# Design review: a minibinder against ribosomal protein mL53

The target was large ribosomal subunit protein mL53 from Teleostei.

Target sequence: MAASRGSVVLKTVKKITVQFCPFESNVRATRDFLALVGSEKAKATNMNCEVTAEVKHDRSEPVIAVTFMDGERLVMKGAQLTSQEMLSALQTRCIAKDPQSKATAKK

Starting binder: NDPNFNPIVFIAYFTDFMRLAREAGLDLDEREARRRFKRAYRRVGERASQRTLRRMVRRLLRRWKRENQ

Folding the sequences together gives this model.
């Protein structure tokens, strides 16, 4: 998405925690994902969703943990996924948990 | 008018910048460091590679070390 930002819907998400070492080489996808879900546009879709970045400096690989309103957790390894793949995984689960979004996406 | 500026991303990078500076032995005023880091961060932009970001940080720390000598 070189020229534009994708729209992110967080309607059924309770919390997103992103753990990464900001200056490591393997975190670009995680940085991009964090920018999308932490944006004002994403916040507007669910003002109760907590998005937190935990800064590490031990050279550990990035981890993204999503907790949904129903208690389900999604854990993604940010060094193994593109930002688009992580966003898709998040959005697929959001759609499955939101009848309004599910009706739009399938029908 | 900054459509892609994200405070949470900026704060993460600034937090780690301050840790790198302290590891290099620099005693930085946080308010001034934040101002200079933010200016440099916005200049390289949201699309900067990790290599570009690291280069930016290295330049900032070297400049700061010279100024505090």
């Amino acid at each position: 998405m070189a020229a534009s930002r994708g729209s992110v819907v967080l309607k059924t998400v309770k919390k997103i925690t992103v753990q990464f070492c900001p200056f490591e080489s393997n975190v670009r996808a995680t940085r991009d994902f964090l920018a999308l879900v932490g944006s004002e546009k994403a916040k507007a879709t669910n003002m109760n969703c907590e998005v937190t970045a935990e800064v590490k400096h031990d050279r550990s690989e990035p981890v993204i943990a999503v907790t949904f309103m129903d208690g389900e957790r999604l854990v993604m390894k940010g060094a193994q996924l593109t930002s688009q793949e992580m966003l898709s995984a998040l959005q697929t689960r959001c759609i499955a948990k939101d009848p309004q979004s599910k009706a739009t996406a399938k029908k | 008018n900054d459509p892609n500026f994200n405070p949470i991303v900026f704060i993460a990078y600034f937090t780690d910048f301050m840790r790198l500076a302290r590891e290099a032995g620099l005693d930085l005023d946080e308010r001034e460091a934040r101002r200079r880091f933010k200016r440099a961060y916005r200049r390289v932009g949201e699309r900067a590679s990790q290599r570009t970001l690291r280069r930016m940080v290295r330049r900032l720390l070297r400049r700061w070390k010279r100024e505090n000598q």

All structures and effects on binding were computed predictions, not measurements.

## Step 1: V57I

With V57I, the binder was predicted to bind far worse than its parent, the starting design. In helix 3, both valine and isoleucine lay against target Phe23, but binder Leu53 lost its contact with that ring. The extra methyl group may have crowded the packing around it.

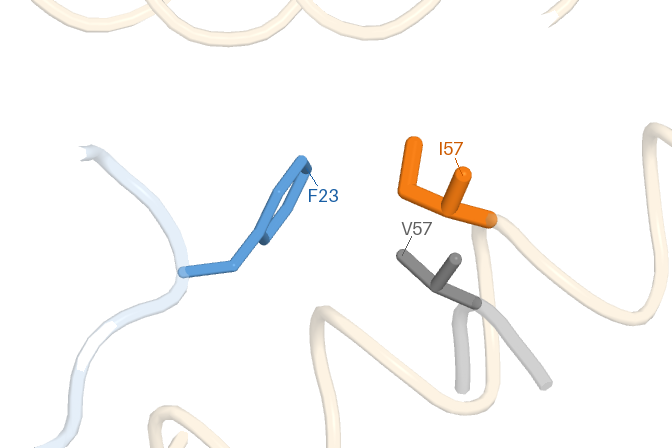
V57I beside target Phe23, with the old side chain gray, the new one orange and the target blue. Dashes in these pictures mark polar contacts in a single prediction; only those that persist from model to model count as bonds in the text.

## Step 2: G45D

The model said G45D weakened the interface. Neither residue at this loop position made steady contact with the target, so contacts did not explain the loss. The loop may have needed glycine's backbone freedom.

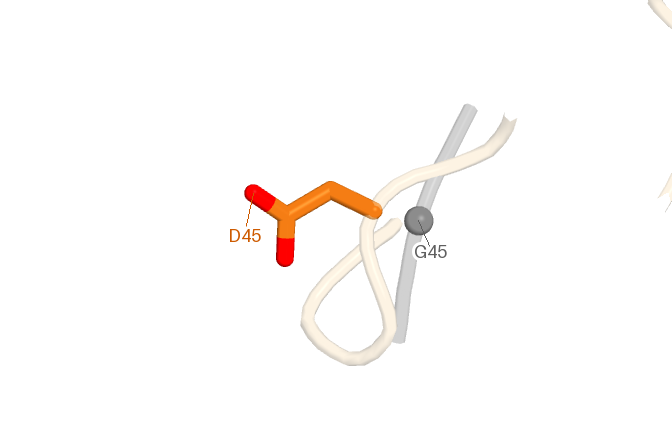
G45D, with no target residue close enough to draw.

## Step 3: N6S

The N6S variant gained predicted affinity and became the parent. Binder Asn6, in the loop before helix 1, had hydrogen-bonded to the backbone of target Ala35 and Gly38. Serine gave up those bonds and kept only the packing against Ala35. The contacts left the gain unexplained, though a shorter side chain may have sat more easily against the target helix.

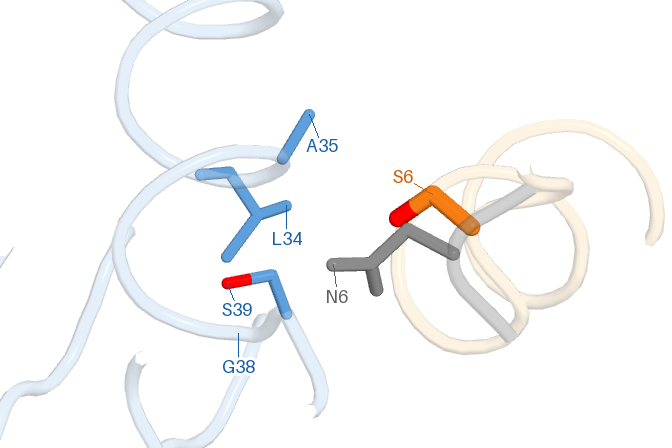
N6S with target Leu34, Ala35, Gly38 and Ser39.

## Step 4: Q50E

Q50E left the binder's modelled hold looser than the parent's. Gln50, in binder helix 3, had hydrogen-bonded to target Arg31 and the backbone of Pro22 and Glu24. Glutamate formed a salt bridge with Arg31 and bonded to the Phe23 backbone instead, while binder Tyr13 lost its bond to Pro22. The new charge pair apparently could not make up for glutamine's amide, which donates hydrogen bonds as well as accepting them.

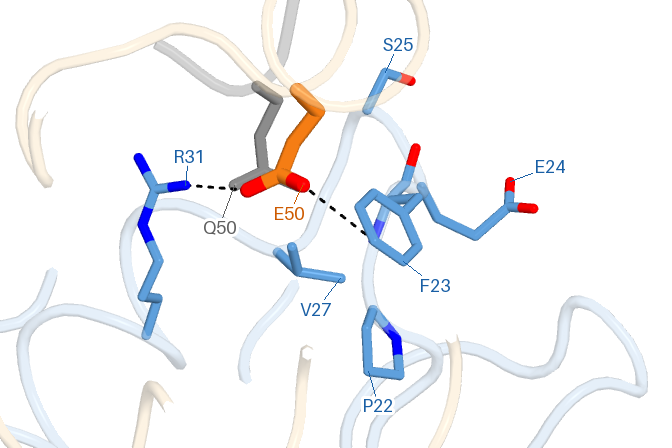
Q50E with target Pro22, Phe23, Glu24 and Arg31.

## Step 5: E32Q, E46L, Q50R, L53F

For E32Q, E46L, Q50R and L53F together, the computed call was far worse. Binder Arg50 lost glutamine's hydrogen bonds and came near target Arg59, a likely repulsion. Binder Phe53 rested on target Phe23, but binder Arg54 stopped packing there. New contacts from binder Leu46 and Tyr13 to target Arg31 did not rescue the design, and binder position 32 stayed outside the interface. No single substitution could be blamed.

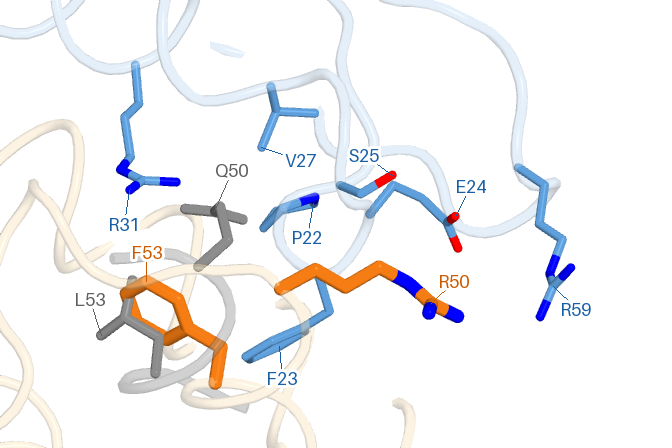
Q50R and L53F with target Phe23, Glu24, Ser25, Arg31 and Arg59.

## Step 6: S6N, D16E, R19L, L28P

Once S6N, D16E, R19L and L28P were made, binding was expected to be far worse. The binder docked differently. In its first helix, position 16 left target Pro22, Phe23 and Val55 for Arg31, and position 19 left His57 for Phe23. The restored Asn6 bonded to target Gly38 and Glu40. Binder Pro28 had no steady target contact, but may have constrained its own loop.

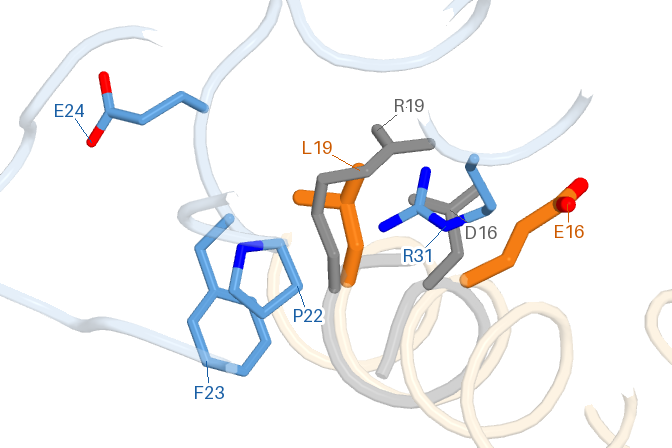
D16E and R19L near target Phe23 and Arg31, with the old binder laid onto the new pose.

## Step 7: I8L, L53T

According to the model, I8L with L53T greatly weakened the interface. Ile8, in binder helix 1, had touched target Leu34, Val51, Thr52 and Ala53, whereas leucine reached only Leu34 and Val51. Binder Thr53 met target Phe23, but binder Tyr13 lost target Phe20. Altered branching at either position may have disturbed how helix 1 sat.

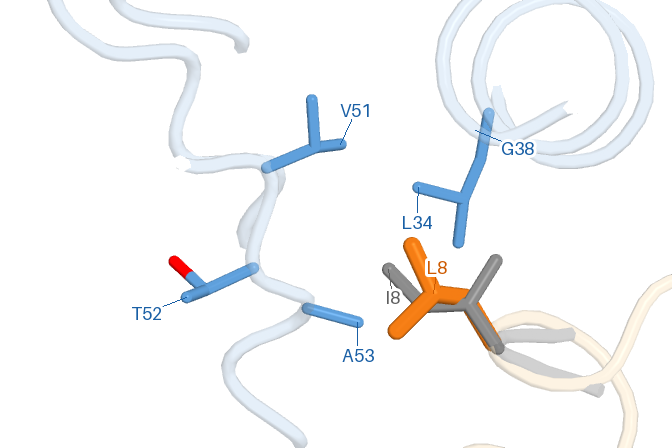
I8L with target Leu34, Val51, Thr52 and Ala53.

## Step 8: R47Y

The R47Y variant lost predicted affinity. This binder loop residue bonded to target Arg28 through its backbone both before and after, so the contacts offered no explanation.

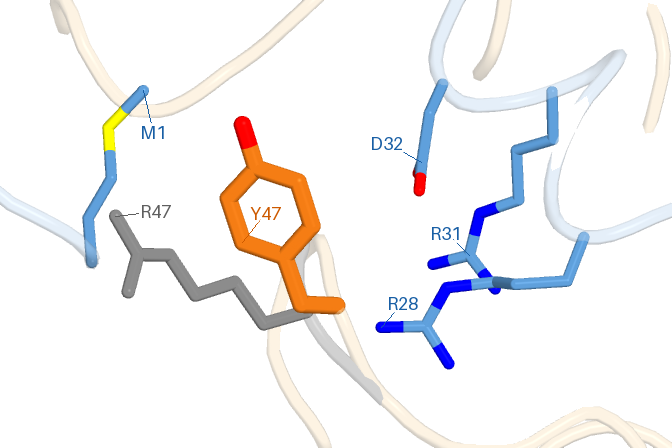
R47Y with target Met1, Arg28, Arg31 and Asp32.

## Step 9: F17L, A48R

F17L and A48R left the computed hold much looser. Binder position 17, in helix 1, still only grazed target Phe23, and loop position 48 kept its backbone bond to target Arg31. Binder Ile8 lost target Ala53. Leucine may have supported the binder's fold less well, or the added positive charge may have been unwelcome near Arg31.

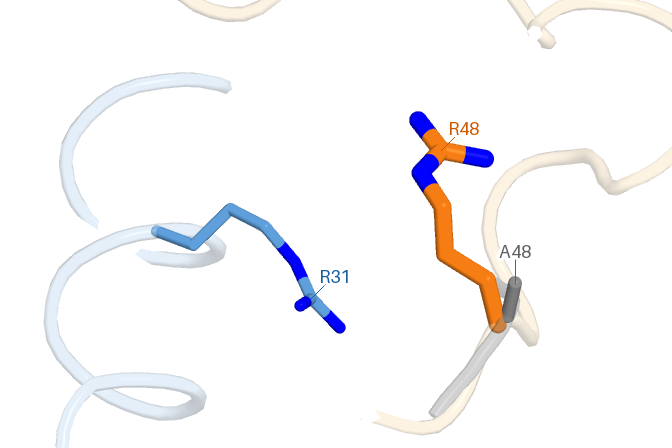
A48R beside target Arg31.

## Step 10: N1L, A12I, Y13H, D16L

The prediction for N1L, A12I, Y13H and D16L was far worse binding. The variant could not be placed reliably, so its contacts were unknown. In the parent, Asn1 had no steady partner, but Ala12 touched target Phe20, Tyr13 spanned target Phe20, Pro22, Phe23 and Arg31, and Asp16 lay alongside. Reshaping so much of helix 1's binding face probably spoiled the fit.

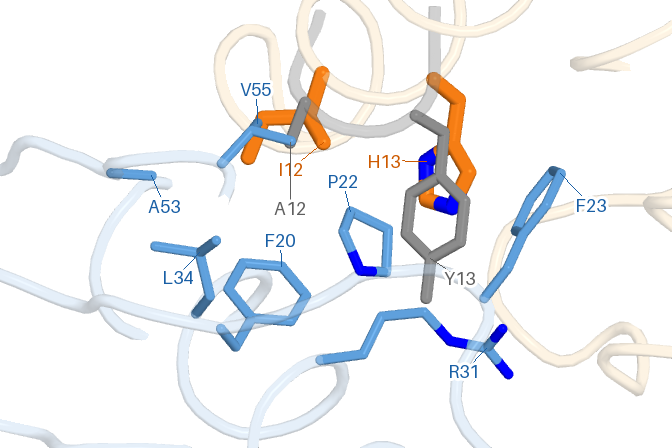
Y13H and A12I with target Phe20, Pro22, Phe23 and Arg31.

## Step 11: A48S

With A48S, the binder was predicted to bind about equally well, and the parent was retained. The loop's backbone bond to target Arg31 persisted, suggesting that a small polar side chain was tolerated. Binder Ile8 again lost target Ala53, so that loss alone was unlikely to explain step 9.

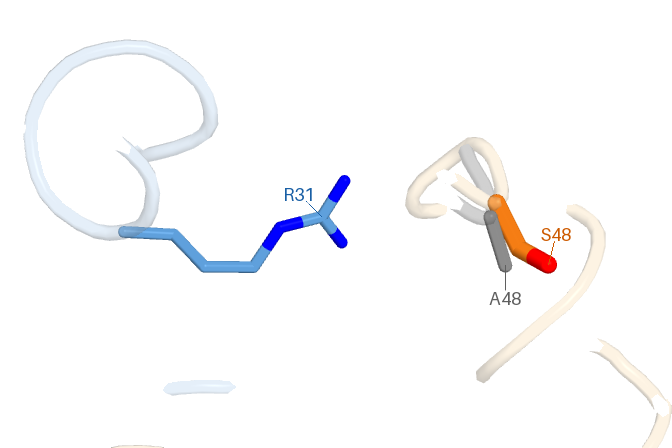
A48S beside target Arg31.

## Step 12: A12F, L53R

The model said A12F with L53R severely weakened the interface, and it found no dependable binding arrangement. Binder Ala12 had sat against target Phe20, where a phenyl ring may not have fitted. Binder Leu53 had brushed target Phe23 and Arg31, so arginine could have brought like charges together. Either substitution might have been responsible.

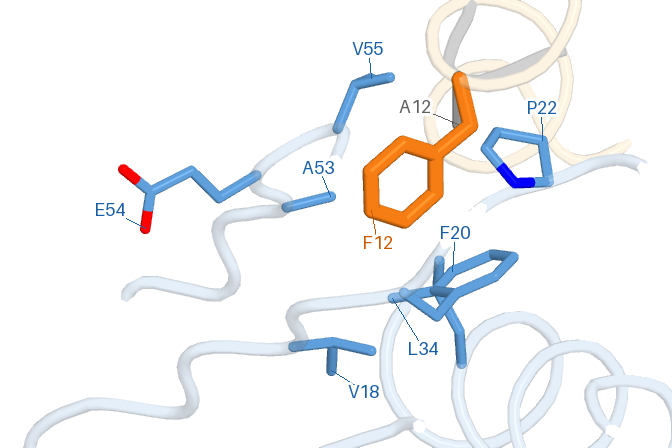
A12F with target Phe20, Pro22, Leu34 and Val55.

## Step 13: R19S, E46W, A48D, R54T

The variant carrying R19S, E46W, A48D and R54T suffered a large loss of predicted affinity. Binder Arg54 had lain against target Phe23 and bonded to its backbone, but the shorter threonine hardly reached it. Binder Ile8, Tyr13 and Gln50 also lost some packing.

Meanwhile, binder Trp46 gained contact with target Asp32 and Ala35, binder Ser19 and Asp16 bonded to target His57, and binder Asp48 kept the backbone bond to target Arg31. These contacts apparently could not offset the losses.

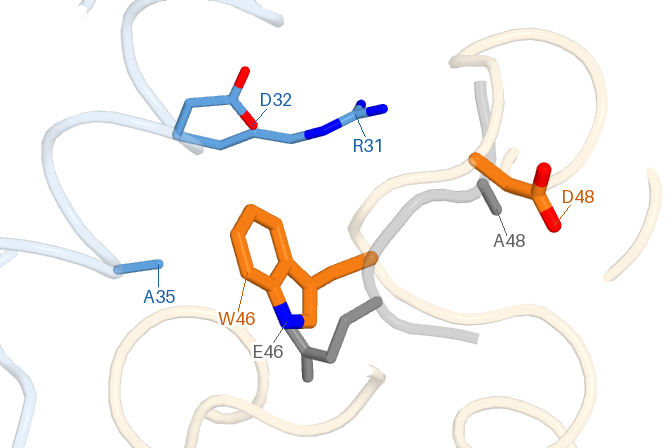
E46W and A48D with target Arg31, Asp32 and Ala35.

## Step 14: N1H, V9Y, R19L, E46Y

N1H, V9Y, R19L and E46Y left the predicted hold far looser, with a placement too uncertain to assign contacts. The parent's Val9 had nestled against target Arg31, Leu34 and Ala35, its Arg19 had touched His57, and its Glu46 backbone had bonded to Arg31. Two tyrosines near the same target helix may have been too bulky, though their effects were not isolated.

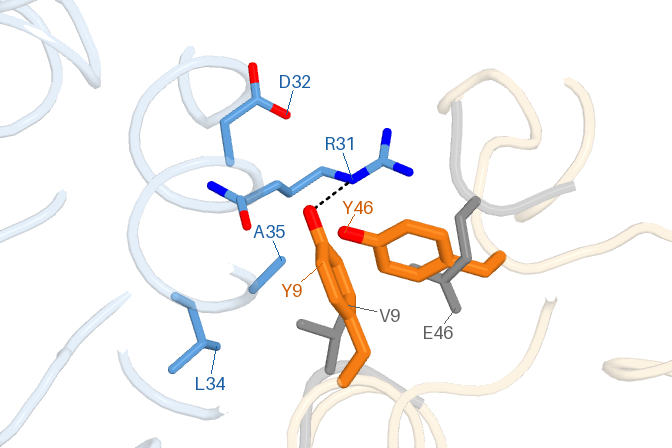
V9Y and E46Y with target Arg31, Asp32, Leu34 and Ala35.

## Step 15: L20M, E46S

For L20M with E46S, the computed call was better, and both joined N6S in the parent. Binder Met20, in helix 1, lay against target Phe23 as leucine had, and Ser46 preserved the loop's backbone bond to target Arg31. Flexible methionine may have fitted the ring better, or serine may have suited the loop. The unchanged contacts could not decide between them.

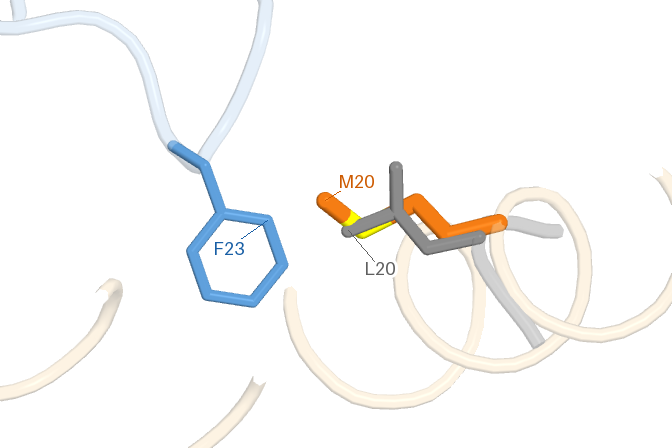
L20M beside target Phe23.

## Step 16: D16G, R19H, V57A, W64L

With D16G, R19H, V57A and W64L, the binder was expected to bind better, and all four were carried forward. Binder Gly16 gave up most of aspartate's packing on target Pro22, Phe23 and Val55. Binder His19 still met target His57, binder Ala57 still met Phe23, and position 64 remained outside the interface.

New packing appeared elsewhere: binder Phe37, from helix 2, reached Phe23, while binder Gln50 and Leu53 settled against target Arg28 and Arg31, respectively. Smaller residues at 16 and 57 may have let the helices close around Phe23, but the credit belonged to the group.

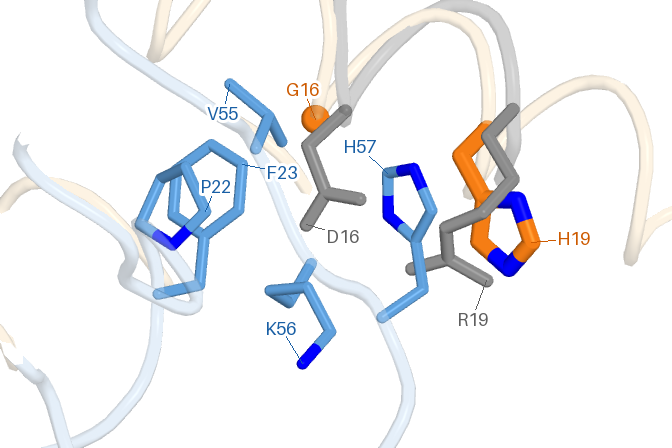
D16G and R19H with target Pro22, Phe23, Val55 and His57.

## Step 17: Y13W

The model said Y13W weakened the interface relative to the new parent. Tryptophan in helix 1 kept tyrosine's contacts with target Phe20, Pro22, Phe23 and Arg31, including the bond to the Pro22 backbone, and added Val27. The contacts did not account for the loss, though the larger ring may have fitted with some strain.

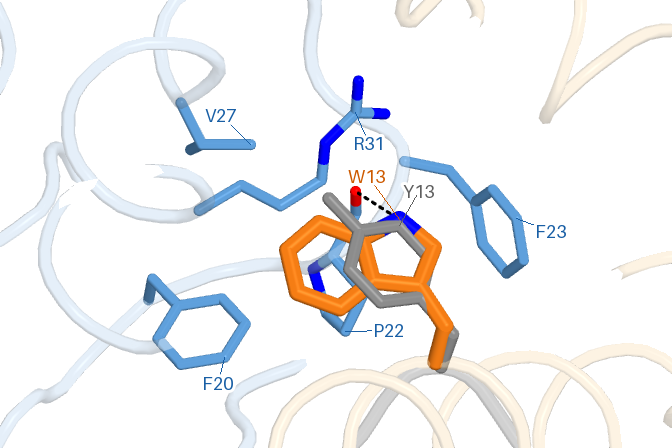
Y13W with target Phe20, Pro22, Phe23, Val27 and Arg31.

## Step 18: I8V, V9Y

The variant with I8V and V9Y lost predicted affinity heavily. Binder Val8 kept target Leu34 but traded Val51 for Thr52 and Ala53. Binder Tyr9 left target Leu34 and Ala35 to lie against and bond with Arg31. Binder Ser6 lost Ala35, and binder Phe37 lost target Phe23. As in step 14, tyrosine may have been too large at position 9, although it was never tested alone.

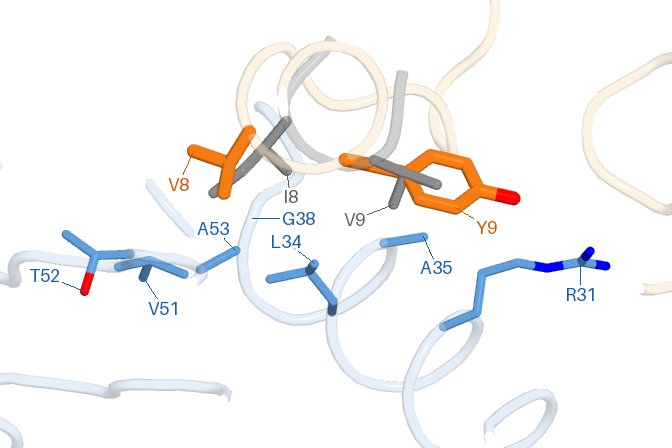
I8V and V9Y with target Arg31, Leu34, Ala35, Val51, Thr52 and Ala53.

## The resulting design and the target's preferences

The best design came from step 16 and was predicted to bind far better than the start. It carried N6S, D16G, R19H, L20M, E46S, V57A and W64L.

Final binder: NDPNFSPIVFIAYFTGFMHMAREAGLDLDEREARRRFKRAYRRVGSRASQRTLRRMARRLLRRLKRENQ

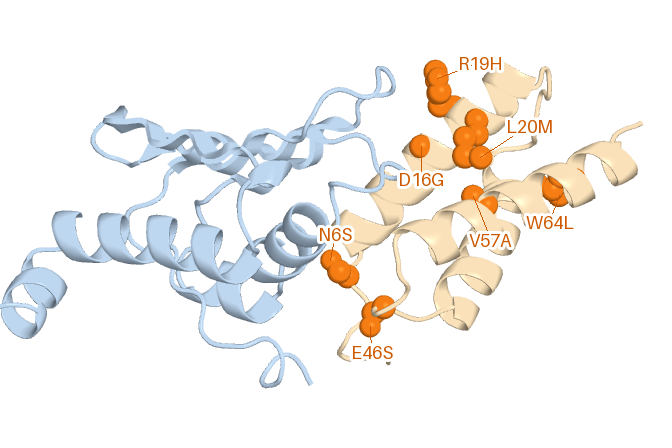
The final complex, with the target pale blue, the binder pale orange and side chains that differ from the start as orange spheres.

The predictions favored enclosing target Phe23 with binder Tyr13, Met20, Phe37, Leu53, Arg54 and Ala57. Along the binder's first helix, they favored branched aliphatic Ile8 and Val9 against target Leu34, small Ala12 against Phe20, Thr15 against Val55 and His19 against His57. Binder Tyr13, Gln50 and Arg54 supplied hydrogen bonds to the backbone of the target's Pro22–Glu24 loop, while small residues at binder positions 46 and 48 held target Arg31 through their backbones.

Single substitutions in the binder favored serine over asparagine at 6, tyrosine over tryptophan at 13, glycine over aspartate at 45, arginine over tyrosine at 47, neutral glutamine over glutamate at 50, and valine over isoleucine at 57. Grouped substitutions, less conclusively, favored glycine at 16 and alanine at 57, and argued against bulk at 9 and 12, arginine at 48, 50 or 53, and shortening Arg54.